# A nanobody against a putative NUDIX hydrolase

The binder covered a surface of strands, neighbouring loops and helices on a putative NUDIX hydrolase from Nitrososphaeria, where hydrophobic side chains lay among polar and charged ones. All structures and binding outcomes here were computed, and none came from an experiment.

Target sequence: MKDKDHQLQPLNRVTAICNNSHNEILFLRIQEPEKRETLCLPGDLVRYGELIEETLRQSILRQTTLCVEPIDILGIYSNFDSLNGTHIIESVFVCIITNYPEKGLQLGSNQYVWMNREQIDENMTGINVFKIVKDYYSWRNQKSTYWNTKI

Starting nanobody sequence: QVQLQESGGGLVQAGGSLRLSCAASGTTSSIFLAGWYRQAPGKEREFVATISRSGLTAYADSVKGRFTISRDNAKNTVYLQMNSLKPEDTAVYYCAVNLGGDDDGPGTYSYWGQGTQVTVSS

Numbering runs sequentially along each chain, without an antibody scheme. Target residues are marked as such, and all others belong to the binder.

At the start, CDR1 and CDR2 met the strand carrying target E69 and I71, and also reached target K143. CDR3 ran past target S21 and N23 and set P106 against target V94, Y136 and W139. A script chose the substitutions, and each candidate was built from and compared with the current lead, initially the starting nanobody.

## CDR3 and the strands it faced

With G101S+D104E, predicted binding was unchanged. Position 101 had no lasting contact as glycine or serine, and E104 only brushed target N23 and R140, as the aspartate had. D102 gained a backbone hydrogen bond to target R140 without evident benefit. The starting design remained the current lead.

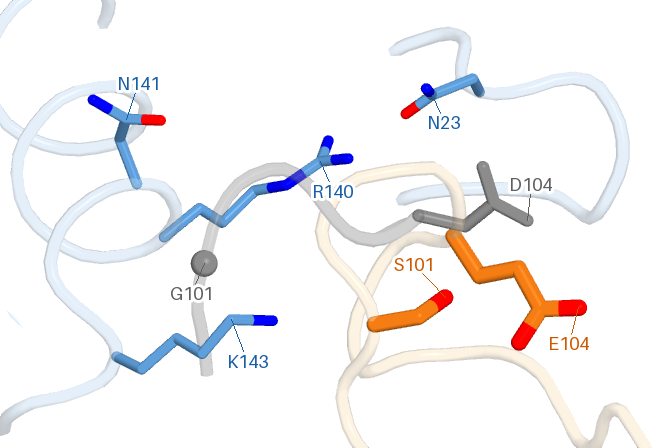
D104E and G101S near target N23, R140 and K143, with old side chains in gray, new ones in orange and target residues in blue. Only one of the repeated predictions is pictured each time, with dashes for its possible hydrogen bonds; the text counts only contacts that most of the models share.

S52I+G105L was predicted to be highly deleterious and was dropped. S52 in CDR2 had rested against target I71 and hydrogen-bonded to its backbone, while the backbone of G105 had bonded to target N23. The candidate could not be placed reliably on the target, so its contacts were unknown. Isoleucine lacks serine's hydroxyl, a possible cause, but this pair alone could not assign blame.

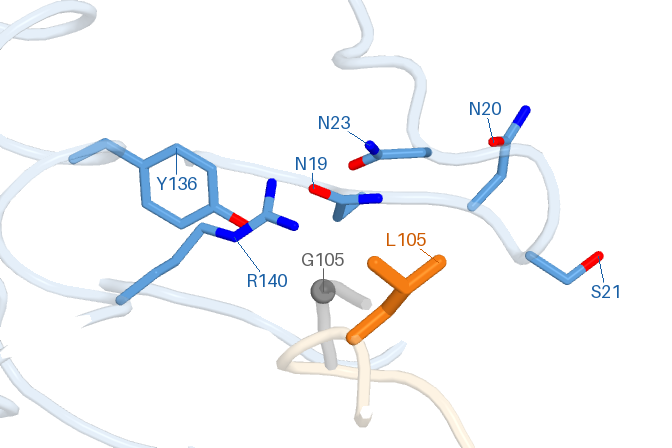
G105L beside target N19, S21, N23 and R140.

For D104R+P106M, predicted binding was sharply reduced, and the current lead stayed. No dependable model of the complex emerged. D104 had been peripheral, whereas P106 had nestled against target V94, Y136 and W139. Proline both stiffens a loop and offers a compact ring to aromatic neighbours, which flexible methionine may not have reproduced. Arginine also risked repulsion from target R140.

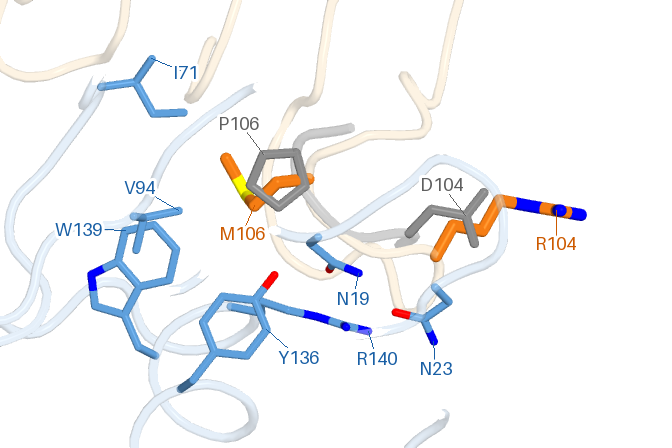
P106M and D104R with target V94, Y136, W139 and R140.

G101D+Y109F was predicted to stabilize the complex and became the current lead. Position 109 went from grazing target I96 as tyrosine to lying against it as phenylalanine, while position 101 still made no consistent contact. A ring without a hydroxyl plausibly suited the nonpolar isoleucine better, although the two substitutions were not tested separately.

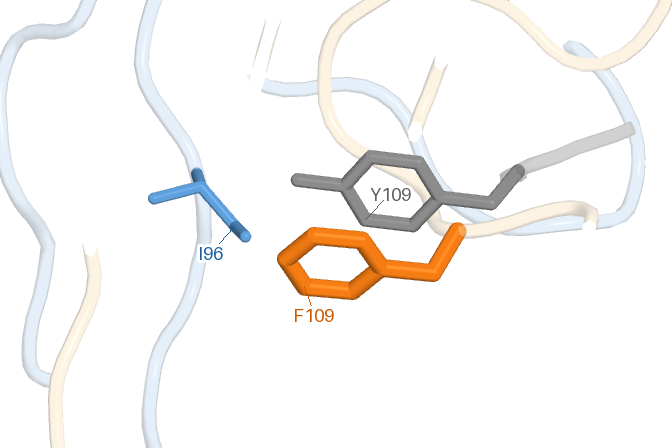
Y109F next to target I96.

## Around target S21 and I71

The L33I+T108S candidate was expected to be a much weaker binder and was set aside. In CDR1, I33 kept leucine's contact with target I71. In CDR3, T108 had sat against target N20 and S21, which serine scarcely reached. G107 also lost its backbone hydrogen bond to target N19, and P106 exchanged target R140 for target I71. Removing threonine's methyl group may have loosened the loop, though the altered branching at position 33 could have contributed.

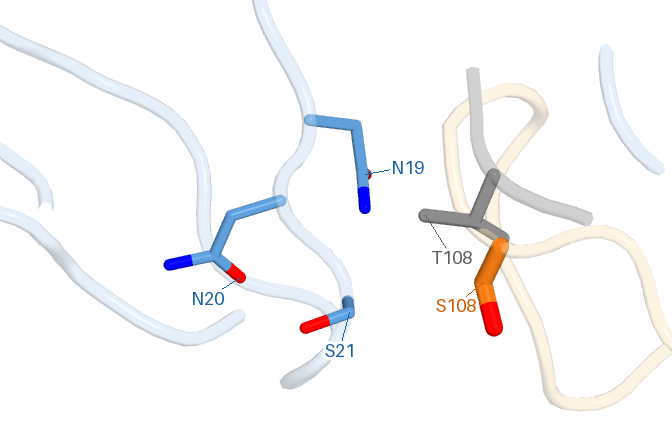
T108S beside target N19, N20 and S21.

Predicted binding was improved by A58G+T108V, and both were carried forward. Valine, similar to threonine in size and branching, kept the contacts with target N20 and S21, suggesting that shape mattered more here than a hydroxyl. G58 in CDR2 gave up most of alanine's contact with target E69, which the framework residue F47 now met. Either substitution could have supplied the gain.

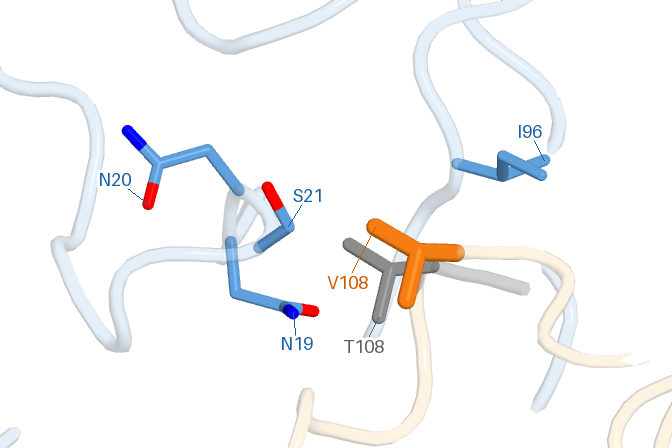
T108V with target N19, N20, S21 and I96.

S52Y+G100W was predicted to destabilize the complex severely and was discarded. In the current lead, S52 bonded to the backbone of target I71, and the backbone of G100 in CDR3 bonded to target K143. With large aromatic rings at both positions, the binding geometry became too uncertain to read. Crowding was a reasonable guess, and this was the second large setback involving S52.

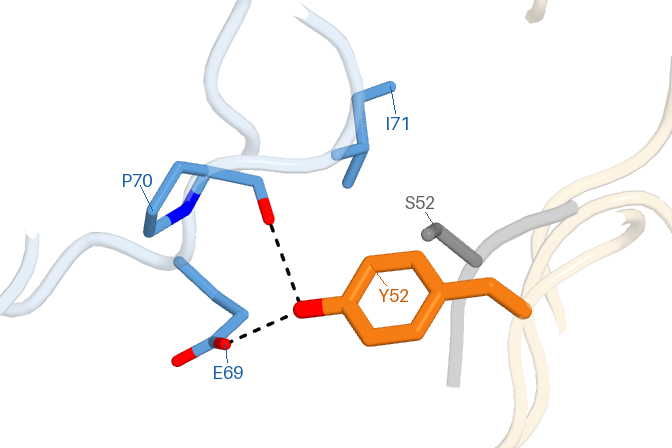
S52Y by target E69, P70 and I71.

## CDR1 and CDR2 near target D72

F32Q+R53Q was predicted to be neutral, leaving the current lead in place. F32 had leaned on target W139 and K143, while glutamine only skimmed the lysine. R53 had formed a salt bridge with target D72 and a hydrogen bond to the backbone of target K143, and Q53 kept neither. The contacts did not explain why these losses cost so little, but the salt bridge appeared dispensable in this combination.

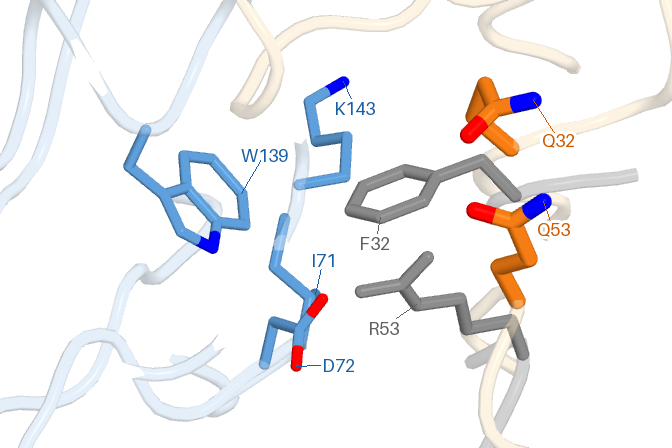
F32Q and R53Q near target D72, W139 and K143.

L56K+T57F was predicted to be very harmful and was not kept. L56 had covered target P70 and I71, whereas lysine formed a salt bridge with target E53 instead. T57 had lightly touched target R57 and E69, and F57 merely brushed the glutamate. T50 gained contact with target I96, but L33 lost it, and P106 lost target V94. The new charge pair apparently could not make up for the lost nonpolar contacts.

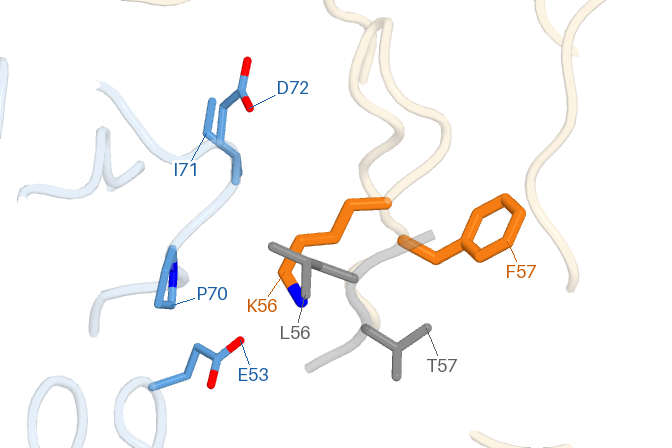
L56K and T57F with target E53, P70, I71 and D72.

L33F+R53M reduced predicted binding, so the current lead was retained. F33 met target I71 and I96 just as leucine had, while M53 lost arginine's bonds to target D72 and K143. Because glutamine had shed the same bonds in a neutral candidate, their loss was an incomplete explanation. The bulkier ring at 33, or a nonpolar side chain at the polar site of 53, may have fitted less well.

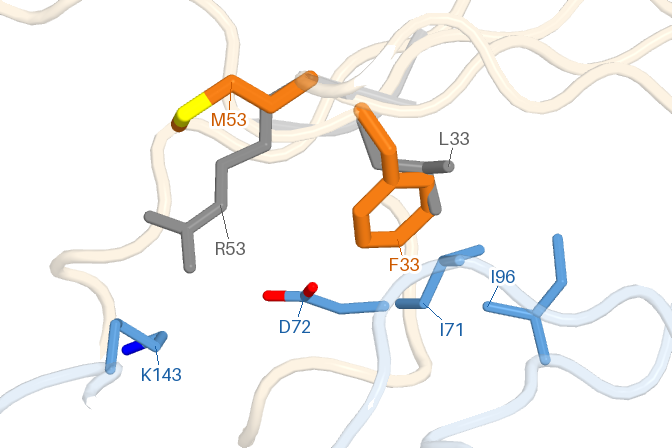
L33F and R53M among target I71, D72, I96 and K143.

## The polar rim from target N19 to K143

G100L+G105L was predicted to be harmless but offered no gain, and was not adopted. L100 lost glycine's backbone hydrogen bond to target K143 and stayed only faintly in touch with it. G105 had by now only glancing contacts with target N19, N23 and R140, and leucine settled against target S21 and N23. D104 lost its backbone bond to target N19, and P106 lost target V94, so gains and losses may have cancelled. Tolerance of G105L here pointed toward S52I as the earlier problem, though the surrounding sequence had changed.

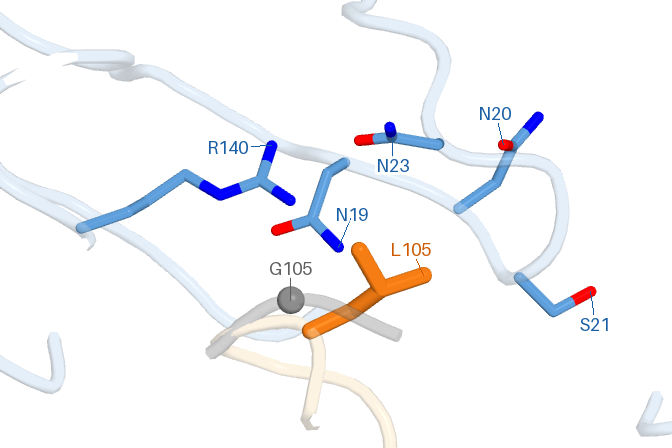
G105L with target N19, S21, N23 and R140.

Predicted binding fell steeply with R53F+G107R, which was dropped. F53 lay against target D72 without arginine's salt bridge or its bond to target K143. R107 contacted target N19 and hydrogen-bonded to target N23, but gave up glycine's backbone bond to target N19 and brought positive charge close to target R140. D104 also lost its bond to target N19, V108 left target N20, and P106 picked up target I71. Repulsion and a displaced CDR3 were likely contributors, alongside the change at 53.

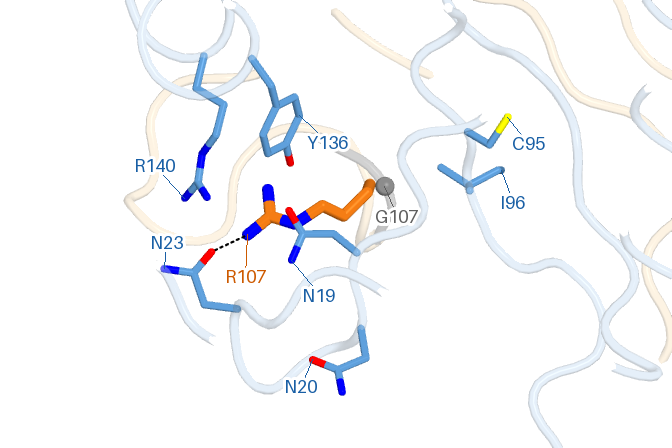
G107R near target N19, N23 and R140.

F32Y+D101S was predicted to be beneficial and became the current lead. Tyrosine kept phenylalanine's contact with target K143, gave up target W139 and added a hydrogen bond to target D72. Its ring could lie along the lysine while its hydroxyl reached the carboxylate. Position 101 remained out of steady reach of the target, making Y32 the likelier, though unproven, source of the gain.

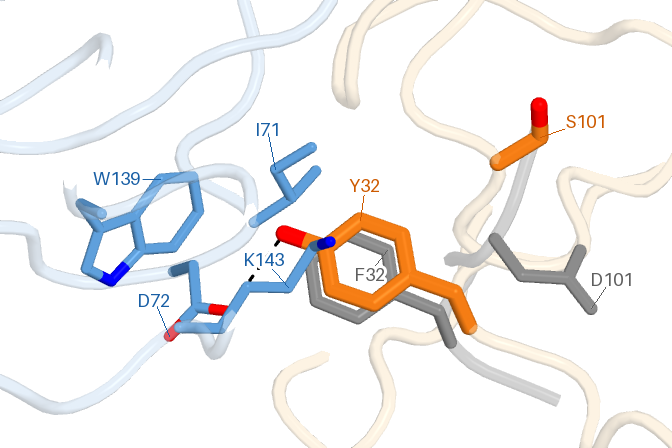
F32Y and D101S with target D72, W139 and K143.

## The aromatic patch and the interface edges

P106A+V108I was expected to give a far weaker binder and was not carried forward. Alanine kept only target R140, losing proline's contacts with target V94, Y136 and W139. I108 grazed target N19, N20, S21 and I96, where valine had fitted against target N20 and S21. Backbone hydrogen bonds vanished from D103 to target N23 and from D104 and G107 to target N19, although Y32 gained target W139. The loop seemed to have been unseated by the missing ring, the larger residue at 108, or both.

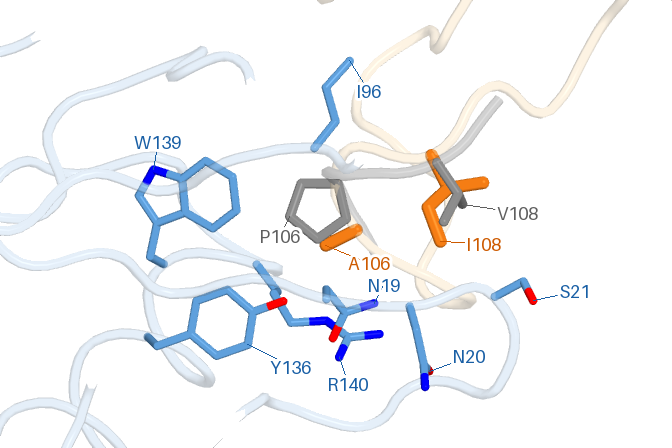
P106A and V108I with target N20, S21, Y136, W139 and R140.

S29R+S110N left predicted binding unchanged, and the current lead stood. Neither position 29 in CDR1 nor position 110 in CDR3 engaged the target consistently before or after, which probably explained the tolerance. V108 lost contact with target S21 at no apparent cost.

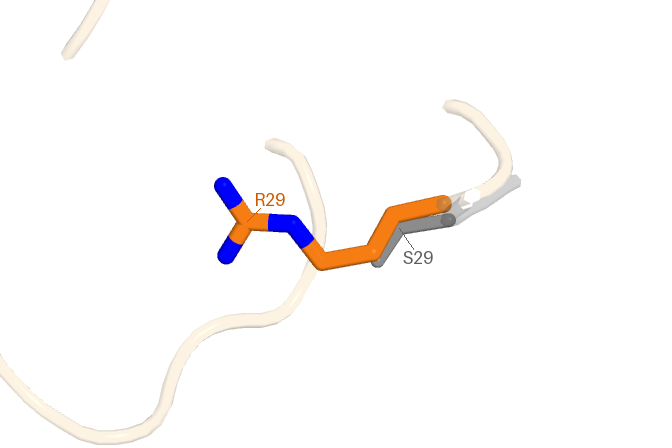
S29R, with no target residue near enough to be drawn.

S52W+T57Y was predicted to be strongly deleterious and was discarded. Tryptophan lay against target I71 and D72 but lacked serine's hydrogen bond to the backbone of target I71. Y57 lost threonine's light contacts with target R57 and E69, and L56 came away from target P70. Every larger replacement for S52 had accompanied a large predicted loss, consistent with a tight site needing a small hydrogen-bonding residue, though each had a partner substitution.

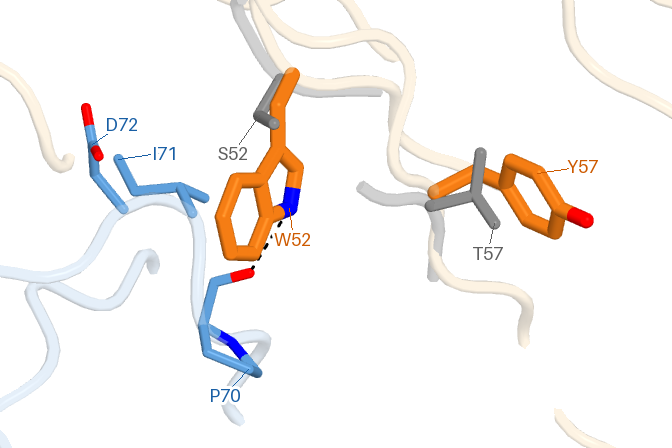
S52W and T57Y near target P70, I71 and D72.

## What the target surface favored

The best design overall was the lead obtained with F32Y+D101S, which differed from the start by F32Y+A58G+G101S+T108V+Y109F. It was expected to be a much stronger binder than the starting nanobody, and its interface was modelled with confidence.

Final nanobody sequence: QVQLQESGGGLVQAGGSLRLSCAASGTTSSIYLAGWYRQAPGKEREFVATISRSGLTGYADSVKGRFTISRDNAKNTVYLQMNSLKPEDTAVYYCAVNLGSDDDGPGVFSYWGQGTQVTVSS

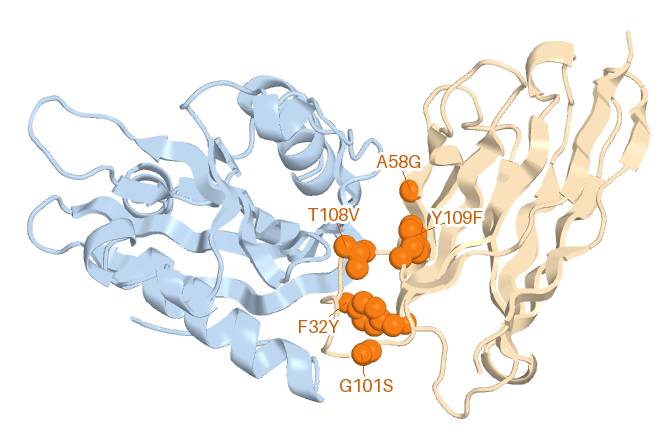
The whole final complex, with the target in pale blue, the binder in pale orange and side chains that differ from the start as orange spheres.

Along the target strand at I71, the predictions favored small, hydrogen-bonding S52 together with leucines at 33 and 56 for nonpolar contact. Tyrosine at 32 suited target D72 and K143. R53 also joined those two residues, though a candidate with glutamine there fared about as well.

In CDR3, the predictions favored proline at 106 against target V94, Y136 and W139, and glycine at 107 with its backbone bonded to target N19. They also favored a valine-sized branched residue at 108 against target N20 and S21, and phenylalanine at 109 against target I96. Positions 29, 101 and 110 appeared permissive.

Since substitutions came in pairs, these preferences remained inferences. The predictions argued against bulk at 52, lysine at 56, aromatic rings at 57, nonpolar replacements at 53, arginine at 104 or 107 near target R140, and changes that pulled the CDR3 backbone away from target N19 and N23 without compensating contacts.